# Antibody swaps at the surface of ribosomal protein uL23c

The antibody Fv described here covered a patch of large ribosomal subunit protein uL23c formed by three stretches of sequence: a lysine-bearing segment near the N-terminus, the end of a central helix, and the C-terminal strand with its acidic tail. Proline, leucine and phenylalanine side chains gave the patch a nonpolar region, with polar and charged groups around it.

Target sequence: MQIDTEIIKKPLLSDKTLRLINNNQYSFLVTKKSNKIEIKAAIEKLFNVKIKKVNTITRPIKQRRIGRFIGTKPLFKKAIITLEPNQKIQLFQEE

Starting antibody: VH: QVQLVQSGAEVKKPGSSVKVSCKASGYTFRFLRISWVRQAPGQGLEYLGYIQLLEDKTNYNEKFKGRVTITADKSTSTAYMELSSLRSEDTAVYYCARTPIITAPDQNDQVWGQGTMVTVSS VL: DVVMTQSPLSLPVTLGQPASISCRSSQSLVDSNGNTYLNWFQQRPGQSPRRLIYKVSNRDSGVPDRFSGSGSGTDFTLKISRVEAEDVGVYYCMQRLGGQRTFGQGTKLEIK

Predicted structure:
Amino acid sequence: MQIDTEIIKKPLLSDKTLRLINNNQYSFLVTKKSNKIEIKAAIEKLFNVKIKKVNTITRPIKQRRIGRFIGTKPLFKKAIITLEPNQKIQLFQEE
Amino acid sequence: QVQLVQSGAEVKKPGSSVKVSCKASGYTFRFLRISWVRQAPGQGLEYLGYIQLLEDKTNYNEKFKGRVTITADKSTSTAYMELSSLRSEDTAVYYCARTPIITAPDQNDQVWGQGTMVTVSS
Amino acid sequence: DVVMTQSPLSLPVTLGQPASISCRSSQSLVDSNGNTYLNWFQQRPGQSPRRLIYKVSNRDSGVPDRFSGSGSGTDFTLKISRVEAEDVGVYYCMQRLGGQRTFGQGTKLEIK
């Protein structure tokens, strides 16, 4: 089975999402068309972790001003993953 | 396997520019920080700067005061370091190195390119 | 502005004996969260540098457990419990406080 890791776009690093790490929960921006099974497989491949649970939230389209022009951002999906116990994803790596 | 492959050696005249490439494979490029370090012959290591690819943020060693530009092309998973207004003291091996910004703890290893010799001579 | 000073600059060692390399910073490397940003690198002859240790004491994978790092504040030490022939090379400490990176001058380890 081929796993597309490109569906995982980036971690979401707000005060709210950082507090969820204490509950072993990590938030990611993912592609709209991705499903929970694909997201689980992609995260487990990327970070060599075992996932207990994936929740998804679809973000609405926002209009954005780009200089003097108004454009729309593509629709994205948020994923909140819960890791199995004793699993960890390390953020803010240093050289 | 994670690899960084750099462009080949270059010979340049004073006052010109050089652009060294660093192609990454074997890990998701957007989750990397790519750093550049140089080493003059017989000398120690000197930091030049980095690009952090999640937000396309750059950081530069102030010693170089705008002579260094670090960029990346995500479609080719390649980072570039351009050094302008070359001087003879810029003769060095230029290395790229990558560090994951986000990873599992056992995948926090740093990987280095093979180095690119840049010789500045008249 | 952070200066990293290594000693010794040259370190001849007998095979199988321990080696110790000191690194001192001109200011504390501890941030407001208690993280200490001191890394150690090895460069074997003719090769690219390799990170051995990050954040004072954490070994990269594939680094033998005979390498250990310790220290706090401004004073740091890299130890090799039993030197092997493959350990020949130059060792650098590096600080990364505040985004800037500064290397020490290097310590050349040789087998005598």

All structures and outcomes here came from computational predictions and comparisons between them, and none was measured. Residues are numbered sequentially along each chain, without a standard antibody scheme. Each mutant was compared with the parent, meaning the best design up to that point.

In the starting model, heavy-chain Phe31, Leu54 and Ile102 lay against the region around target Pro11 and Phe47. The heavy-chain CDR-H3 loop made backbone hydrogen bonds with target Gln90, Phe92 and Gln93, while the light chain met target Glu94 and Glu95.

## 1. Heavy-chain F31L/L54F

The F31L/L54F mutant ranked far lower than the parent. Heavy-chain Phe31, in CDR-H1, had rested against target Lys9, Leu46 and Phe47, and heavy-chain Leu54, in CDR-H2, against target Lys10 and Pro11. The mutant could not be placed reliably. Both positions stayed hydrophobic, which suggests that shape mattered, though either swap could have been responsible.

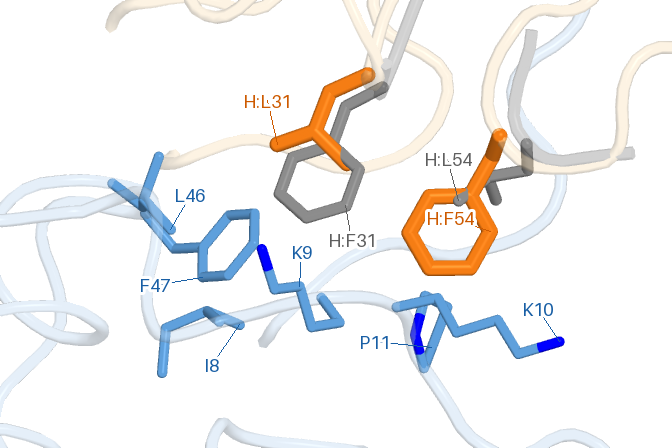
Heavy-chain F31L/L54F is overlaid on the parent's pose near target Lys9, Pro11 and Phe47, with old side chains gray, new ones orange and target residues blue. In every panel, a dashed line is a polar contact in that particular model; some don't hold up in repeat predictions, and the text doesn't count them.

## 2. Heavy-chain N108G/Q110N

Predicted binding was much weaker with N108G/Q110N in CDR-H3. Heavy-chain Asn108 had lain against target Gln93 and hydrogen-bonded to it, while heavy-chain Gln110 only grazed target Glu95. No dependable arrangement emerged for the mutant. Glycine removes the amide and may have loosened the loop, but its effect cannot be separated from the shortening at 110.

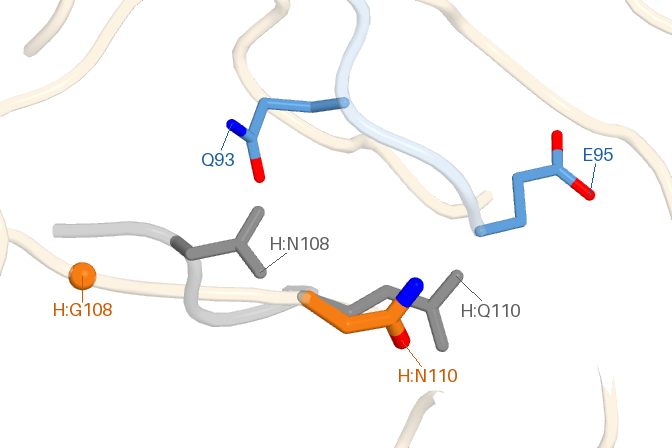
Heavy-chain N108G/Q110N is laid onto the parent's pose beside target Gln93 and Glu95.

## 3. Heavy-chain F31E

On its own, F31E was expected to give a far weaker binder. It removed the ring that had touched target Lys9, Leu46 and Phe47, and the antibody's placement became uncertain. Although glutamate might pair with the lysine, a carboxylate is costly to bury and was probably a poor neighbor for the two nonpolar residues.

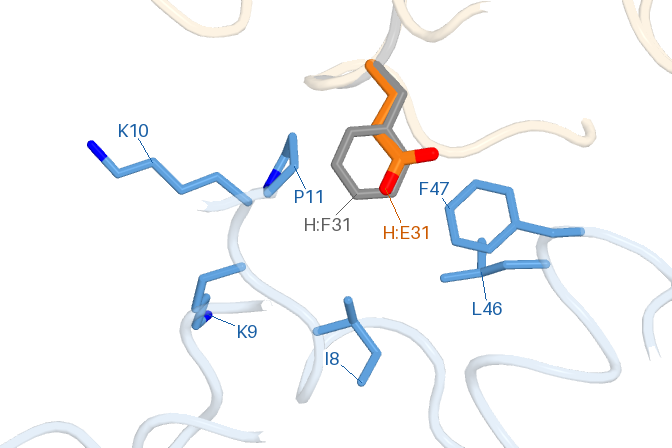
Heavy-chain F31E is superimposed on the parent's pose near target Lys9, Leu46 and Phe47.

## 4. Heavy-chain A104P/N108D

With A104P/N108D, the design ranked lower. Heavy-chain Ala104 had contacted target Phe47, and heavy-chain Asn108 had bonded to target Gln93; the new contacts were too uncertain to read. Proline restricts the backbone, and aspartate puts negative charge near an acidic tail, so either could have contributed.

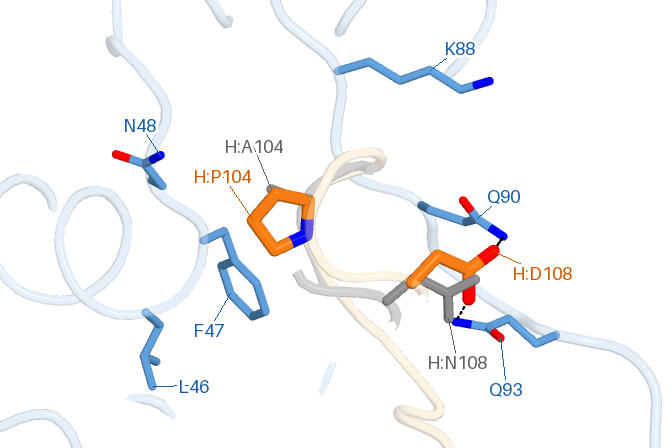
Heavy-chain A104P/N108D appears with target Phe47, Lys88, Gln90 and Gln93.

## 5. Heavy-chain I102V and light-chain R101A

The I102V/R101A pair left predicted binding about the same and was not kept. Heavy-chain Val102 reached target Pro11, Phe47 and Leu91 just as isoleucine had, plausibly because both are nonpolar and beta-branched. Light-chain Ala101 gave up the salt bridge to target Glu95, which also lost its contacts with heavy-chain Arg33 and Ser35. A backbone bond between heavy-chain Ile101 and target Gln93 disappeared too, suggesting that this part of the tail's network was dispensable.

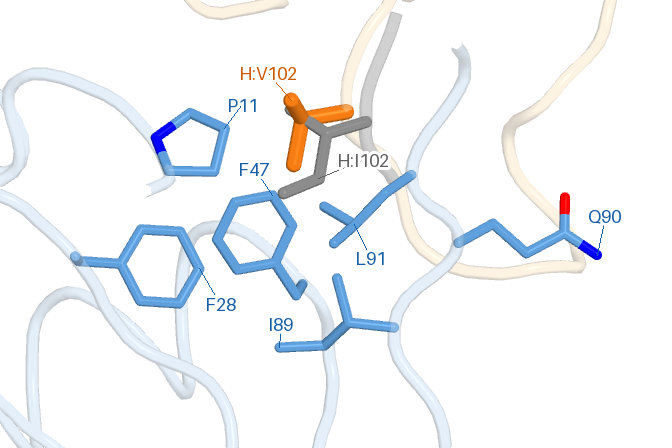
Heavy-chain I102V is shown among target Pro11, Phe47 and Leu91.

## 6. Heavy-chain L54K

L54K ranked far below the parent. The leucine had leaned on target Lys10 and Pro11, and its replacement yielded no trustworthy complex. Leucine can nestle against a proline ring and the hydrocarbon stem of a lysine, whereas a new positive charge was probably repelled by target Lys9 and Lys10.

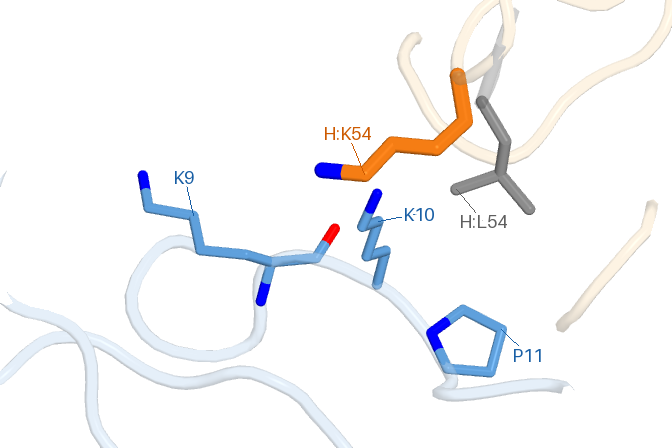
Heavy-chain L54K is overlaid on the parent's pose by target Lys9, Lys10 and Pro11.

## 7. Heavy-chain Y27L/F31I

A much weaker binder was predicted for Y27L/F31I. Heavy-chain Tyr27 had only brushed target Leu46 and Phe47, while heavy-chain Phe31 sat against both. The mutant's binding geometry was unresolved. The result fits a need for phenylalanine at 31, although the other CDR-H1 swap may have shared the cost.

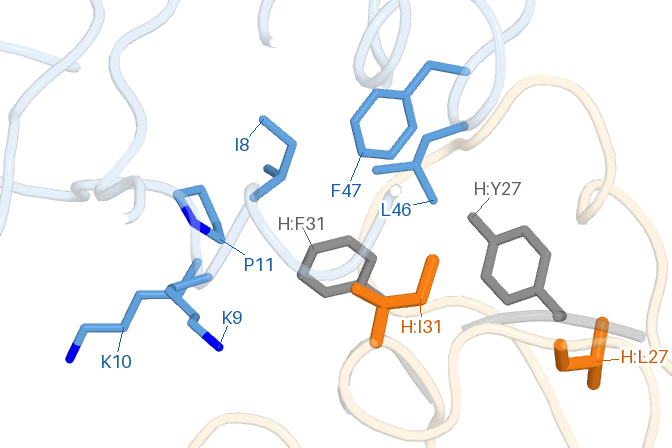
Heavy-chain Y27L/F31I is laid onto the parent's pose near target Lys9, Leu46 and Phe47.

## 8. Heavy-chain I102L and light-chain N39D

Predicted binding weakened with I102L/N39D. Heavy-chain Ile102 had fitted among target Pro11, Phe47 and Leu91, and light-chain Asn39 had hydrogen-bonded to the backbone of target Glu95. Neither replacement could be located with confidence. Leucine's different branching may have fitted less well, or aspartate may have repelled the acidic tail.

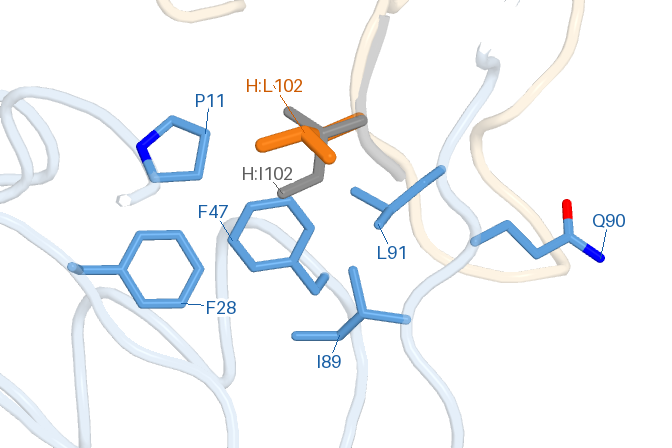
Heavy-chain I102L is drawn with target Pro11, Phe47 and Leu91.

## 9. Heavy-chain F31Y/T103S

The conservative pair F31Y/T103S ranked lower. Tyrosine added a hydroxyl to the ring that had faced target Leu46 and Phe47. Serine removed a methyl from heavy-chain Thr103, which had touched target Gln93 and paired backbones with target Gln90. Without a reliable model of the complex, the cause remained open.

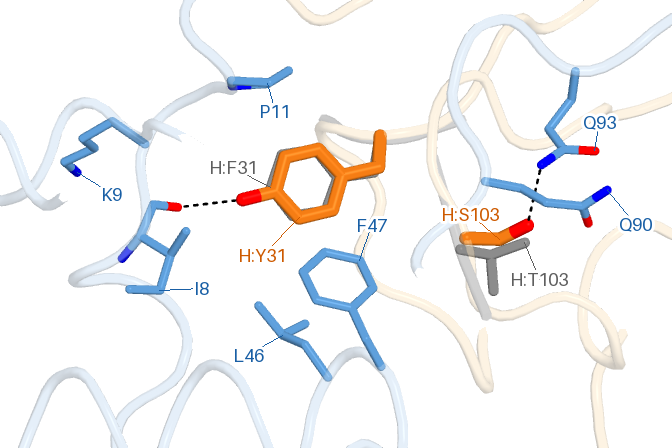
Heavy-chain F31Y/T103S is shown with target Leu46, Phe47, Gln90 and Gln93.

## 10. Heavy-chain A104G

The A104G mutant was expected to be a stronger binder and became the parent. Alanine had rested on target Phe47, whereas glycine only skimmed target Phe47, Val49 and Lys88. However, heavy-chain Gln107 now met target Phe47 and hydrogen-bonded to the backbone of target Leu46. Glycine's small size or flexibility may have let CDR-H3 settle differently. Meanwhile, heavy-chain Arg30 stopped leaning on target Lys9, and light-chain Arg51 lost its bond to the backbone of target Glu94.

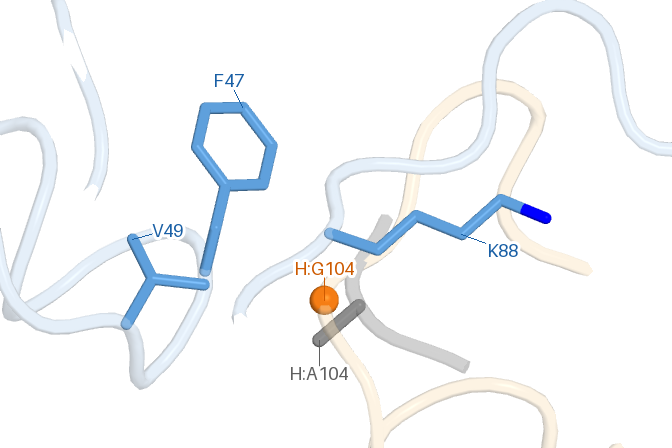
Heavy-chain A104G appears beside target Phe47, Val49 and Lys88.

## 11. Heavy-chain R33P

R33P made predicted binding far weaker. In the new parent, this arginine had made only glancing contact with target Gln93, Glu94 and Glu95, and the mutant had no well-defined placement. Such light contacts hardly explain the drop. Proline, which lacks a backbone NH, may have distorted the end of CDR-H1.

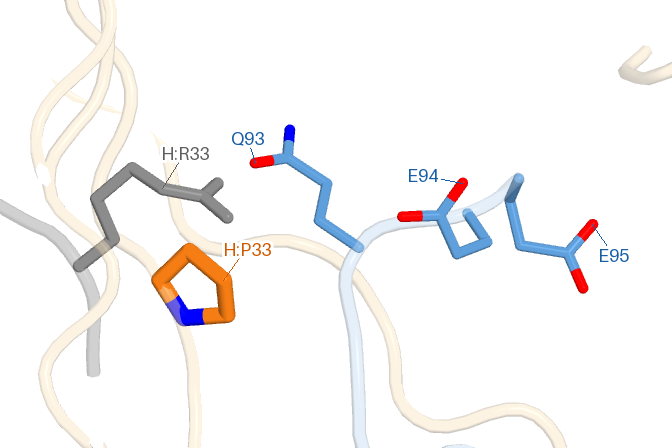
Heavy-chain R33P is drawn near target Gln93, Glu94 and Glu95.

## 12. Heavy-chain Y27H and light-chain R96S

Together, Y27H/R96S ranked higher, and both swaps were carried forward. Heavy-chain His27 lost the tyrosine's faint contact with target Leu46 and Phe47. Light-chain Arg96, in CDR-L3, had lain against target Glu94 and Glu95 and formed a salt bridge with the former; serine scarcely reached the latter. These losses do not explain the improvement, and neither swap can be credited alone.

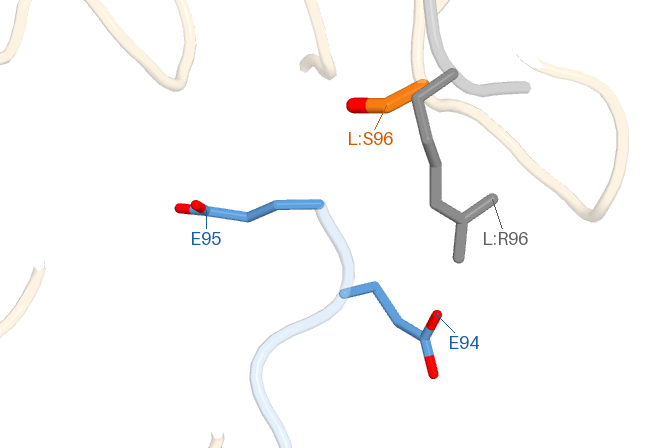
Light-chain R96S is shown beside target Glu94 and Glu95.

## 13. Heavy-chain E55L

E55L was expected to give a weaker binder. Both glutamate and leucine at this CDR-H2 position lay against target Phe92, so the contacts offer no explanation. Perhaps the negative charge had suited the lysine-rich surface nearby. A greasier side chain beside an aromatic ring is not automatically a gain.

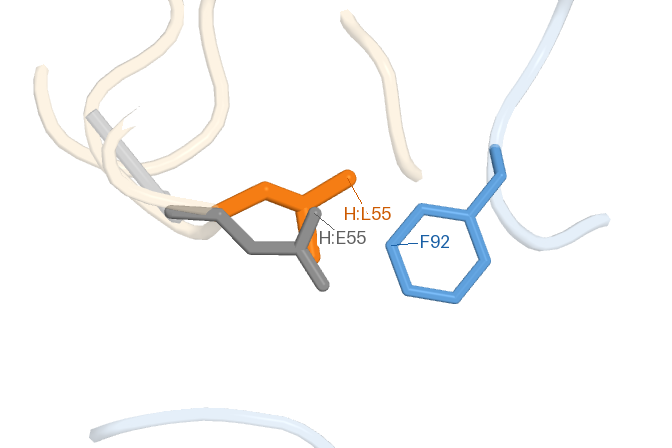
Heavy-chain E55L appears next to target Phe92.

## 14. Heavy-chain P100R

Predicted binding was stronger with P100R, which was adopted into the parent. Proline had made no lasting target contact, and arginine only brushed target Gln93. The gains lay elsewhere: heavy-chain Thr28 met target Leu46, while target Asn48 gained a hydrogen bond with the backbone of heavy-chain Pro105 and a contact with heavy-chain Gln107. Replacing the rigid proline may have allowed the loops to adjust.

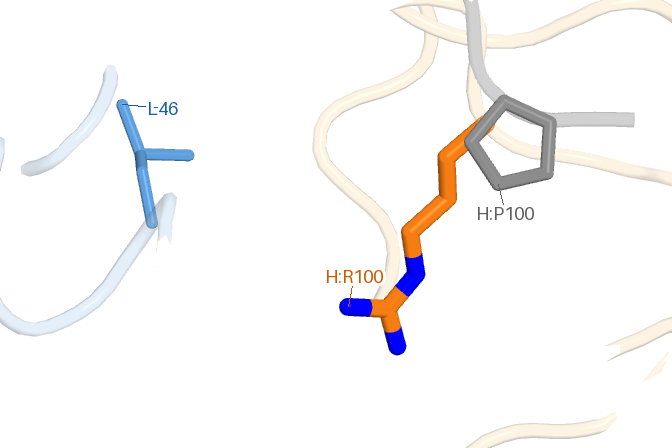
Heavy-chain P100R is drawn with target Leu46.

## 15. Heavy-chain G104S

The G104S mutant ranked lower. Where glycine had grazed target Phe47 and Lys88, serine hydrogen-bonded to the Phe47 backbone, and light-chain Ser96 gained contact with target Glu95. However, the bonds from heavy-chain Pro105 to target Asn48 and from heavy-chain Gln107 to target Leu46 vanished, as did the contact of heavy-chain Glu55 with target Phe92. Like alanine, serine seems to have hindered the loop arrangement that glycine allowed.

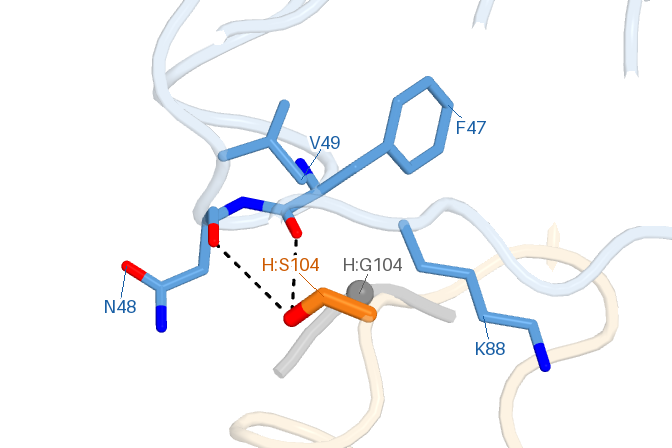
Heavy-chain G104S is shown among target Phe47, Asn48, Val49 and Lys88.

## 16. Heavy-chain N108H

N108H ranked about level with the parent and was set aside. Asparagine by now had only marginal contact with target Gln93, and histidine instead hydrogen-bonded to target Gln90. A polar bond often just replaces one to water, which may be why this one brought no clear benefit.

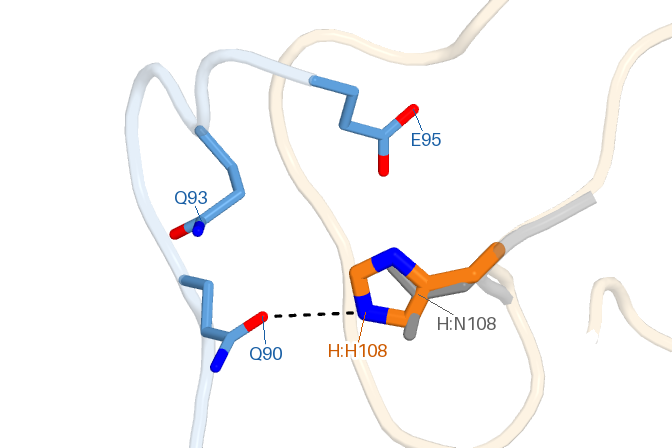
Heavy-chain N108H appears with target Gln90, Gln93 and Glu95.

## 17. Heavy-chain T103Y

Predicted binding was essentially unchanged by T103Y, so the parent stayed. Tyrosine preserved the backbone pairing with target Gln90 and also leaned against that residue. Heavy-chain Phe31 and Ile101 gained contacts with target Lys9 and Phe92, respectively, while heavy-chain Glu55 and Gln107 lost theirs with target Phe92 and Asn48. These shifts may have cancelled out.

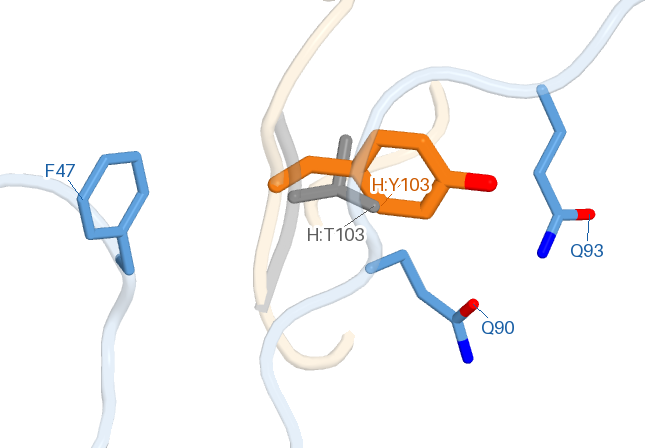
Heavy-chain T103Y is drawn near target Phe47, Gln90 and Gln93.

## 18. Heavy-chain D106G

The D106G mutant was expected to bind about as well as the parent and was not retained. Aspartate had only just reached target Asn48, and glycine made no persistent contact. This side chain apparently contributed little in the parent's CDR-H3.

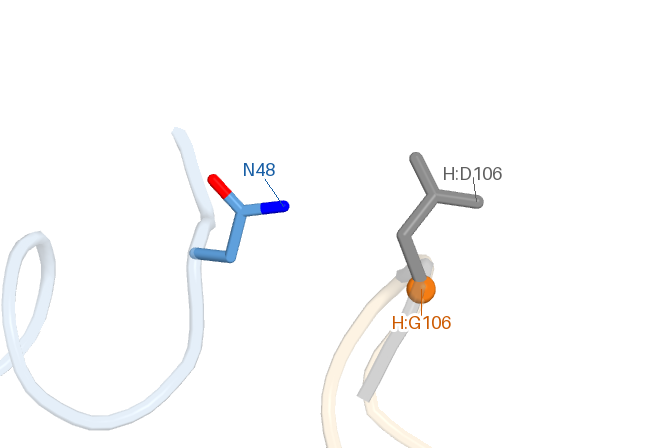
Heavy-chain D106G is shown beside target Asn48.

## The resulting design

Mutant 14 was the best overall, carrying heavy-chain Y27H/P100R/A104G and light-chain R96S. It ranked far higher than the starting antibody, and its interface was predicted with moderate confidence.

Final antibody: VH: QVQLVQSGAEVKKPGSSVKVSCKASGHTFRFLRISWVRQAPGQGLEYLGYIQLLEDKTNYNEKFKGRVTITADKSTSTAYMELSSLRSEDTAVYYCARTRIITGPDQNDQVWGQGTMVTVSS VL: DVVMTQSPLSLPVTLGQPASISCRSSQSLVDSNGNTYLNWFQQRPGQSPRRLIYKVSNRDSGVPDRFSGSGSGTDFTLKISRVEAEDVGVYYCMQSLGGQRTFGQGTKLEIK

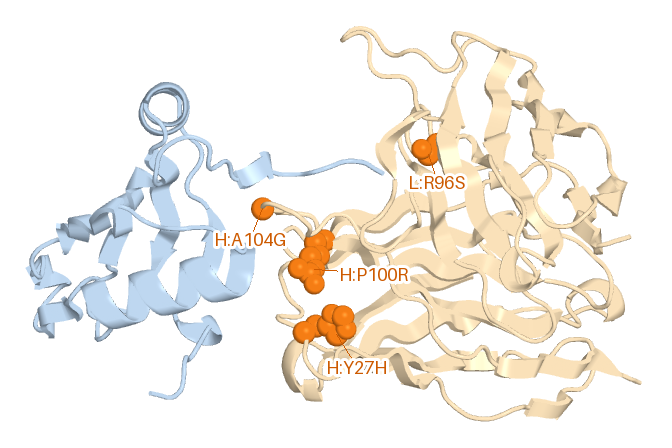
The whole final complex shows the target in pale blue and the antibody in pale orange, with side chains that differ from the start as orange spheres.

## What this target wants from a binder

The predictions favored well-fitted nonpolar side chains against target Pro11, Leu46, Phe47 and Leu91. On the heavy chain, that meant phenylalanine at 31, leucine at 54 and isoleucine at 102, where valine was also tolerated in a paired swap. Every mutant that replaced heavy-chain Phe31 or Leu54 ranked lower, although only the charged replacements were tested alone.

They also favored a CDR-H3 able to pair its backbone with the target, through heavy-chain Ile101 and Thr103, while heavy-chain Pro105 and Gln107 reached target Asn48 and Leu46. Glycine at heavy-chain 104 and arginine in place of proline at 100 appeared to support this arrangement. Heavy-chain positions 103, 106 and 108 each tolerated the single swap tried there.

At the edges of the final model, heavy-chain Arg30 formed a salt bridge with target Glu6 and light-chain Tyr37 lay against target Glu94, though neither was varied. Glutamate was preferred to leucine at heavy-chain 55. Light-chain salt bridges to the acidic tail appeared optional, on the evidence of paired swaps.

The predictions argued most clearly against glutamate at heavy-chain 31, lysine at 54 and proline at 33, and more moderately against adding even a small side chain at 104.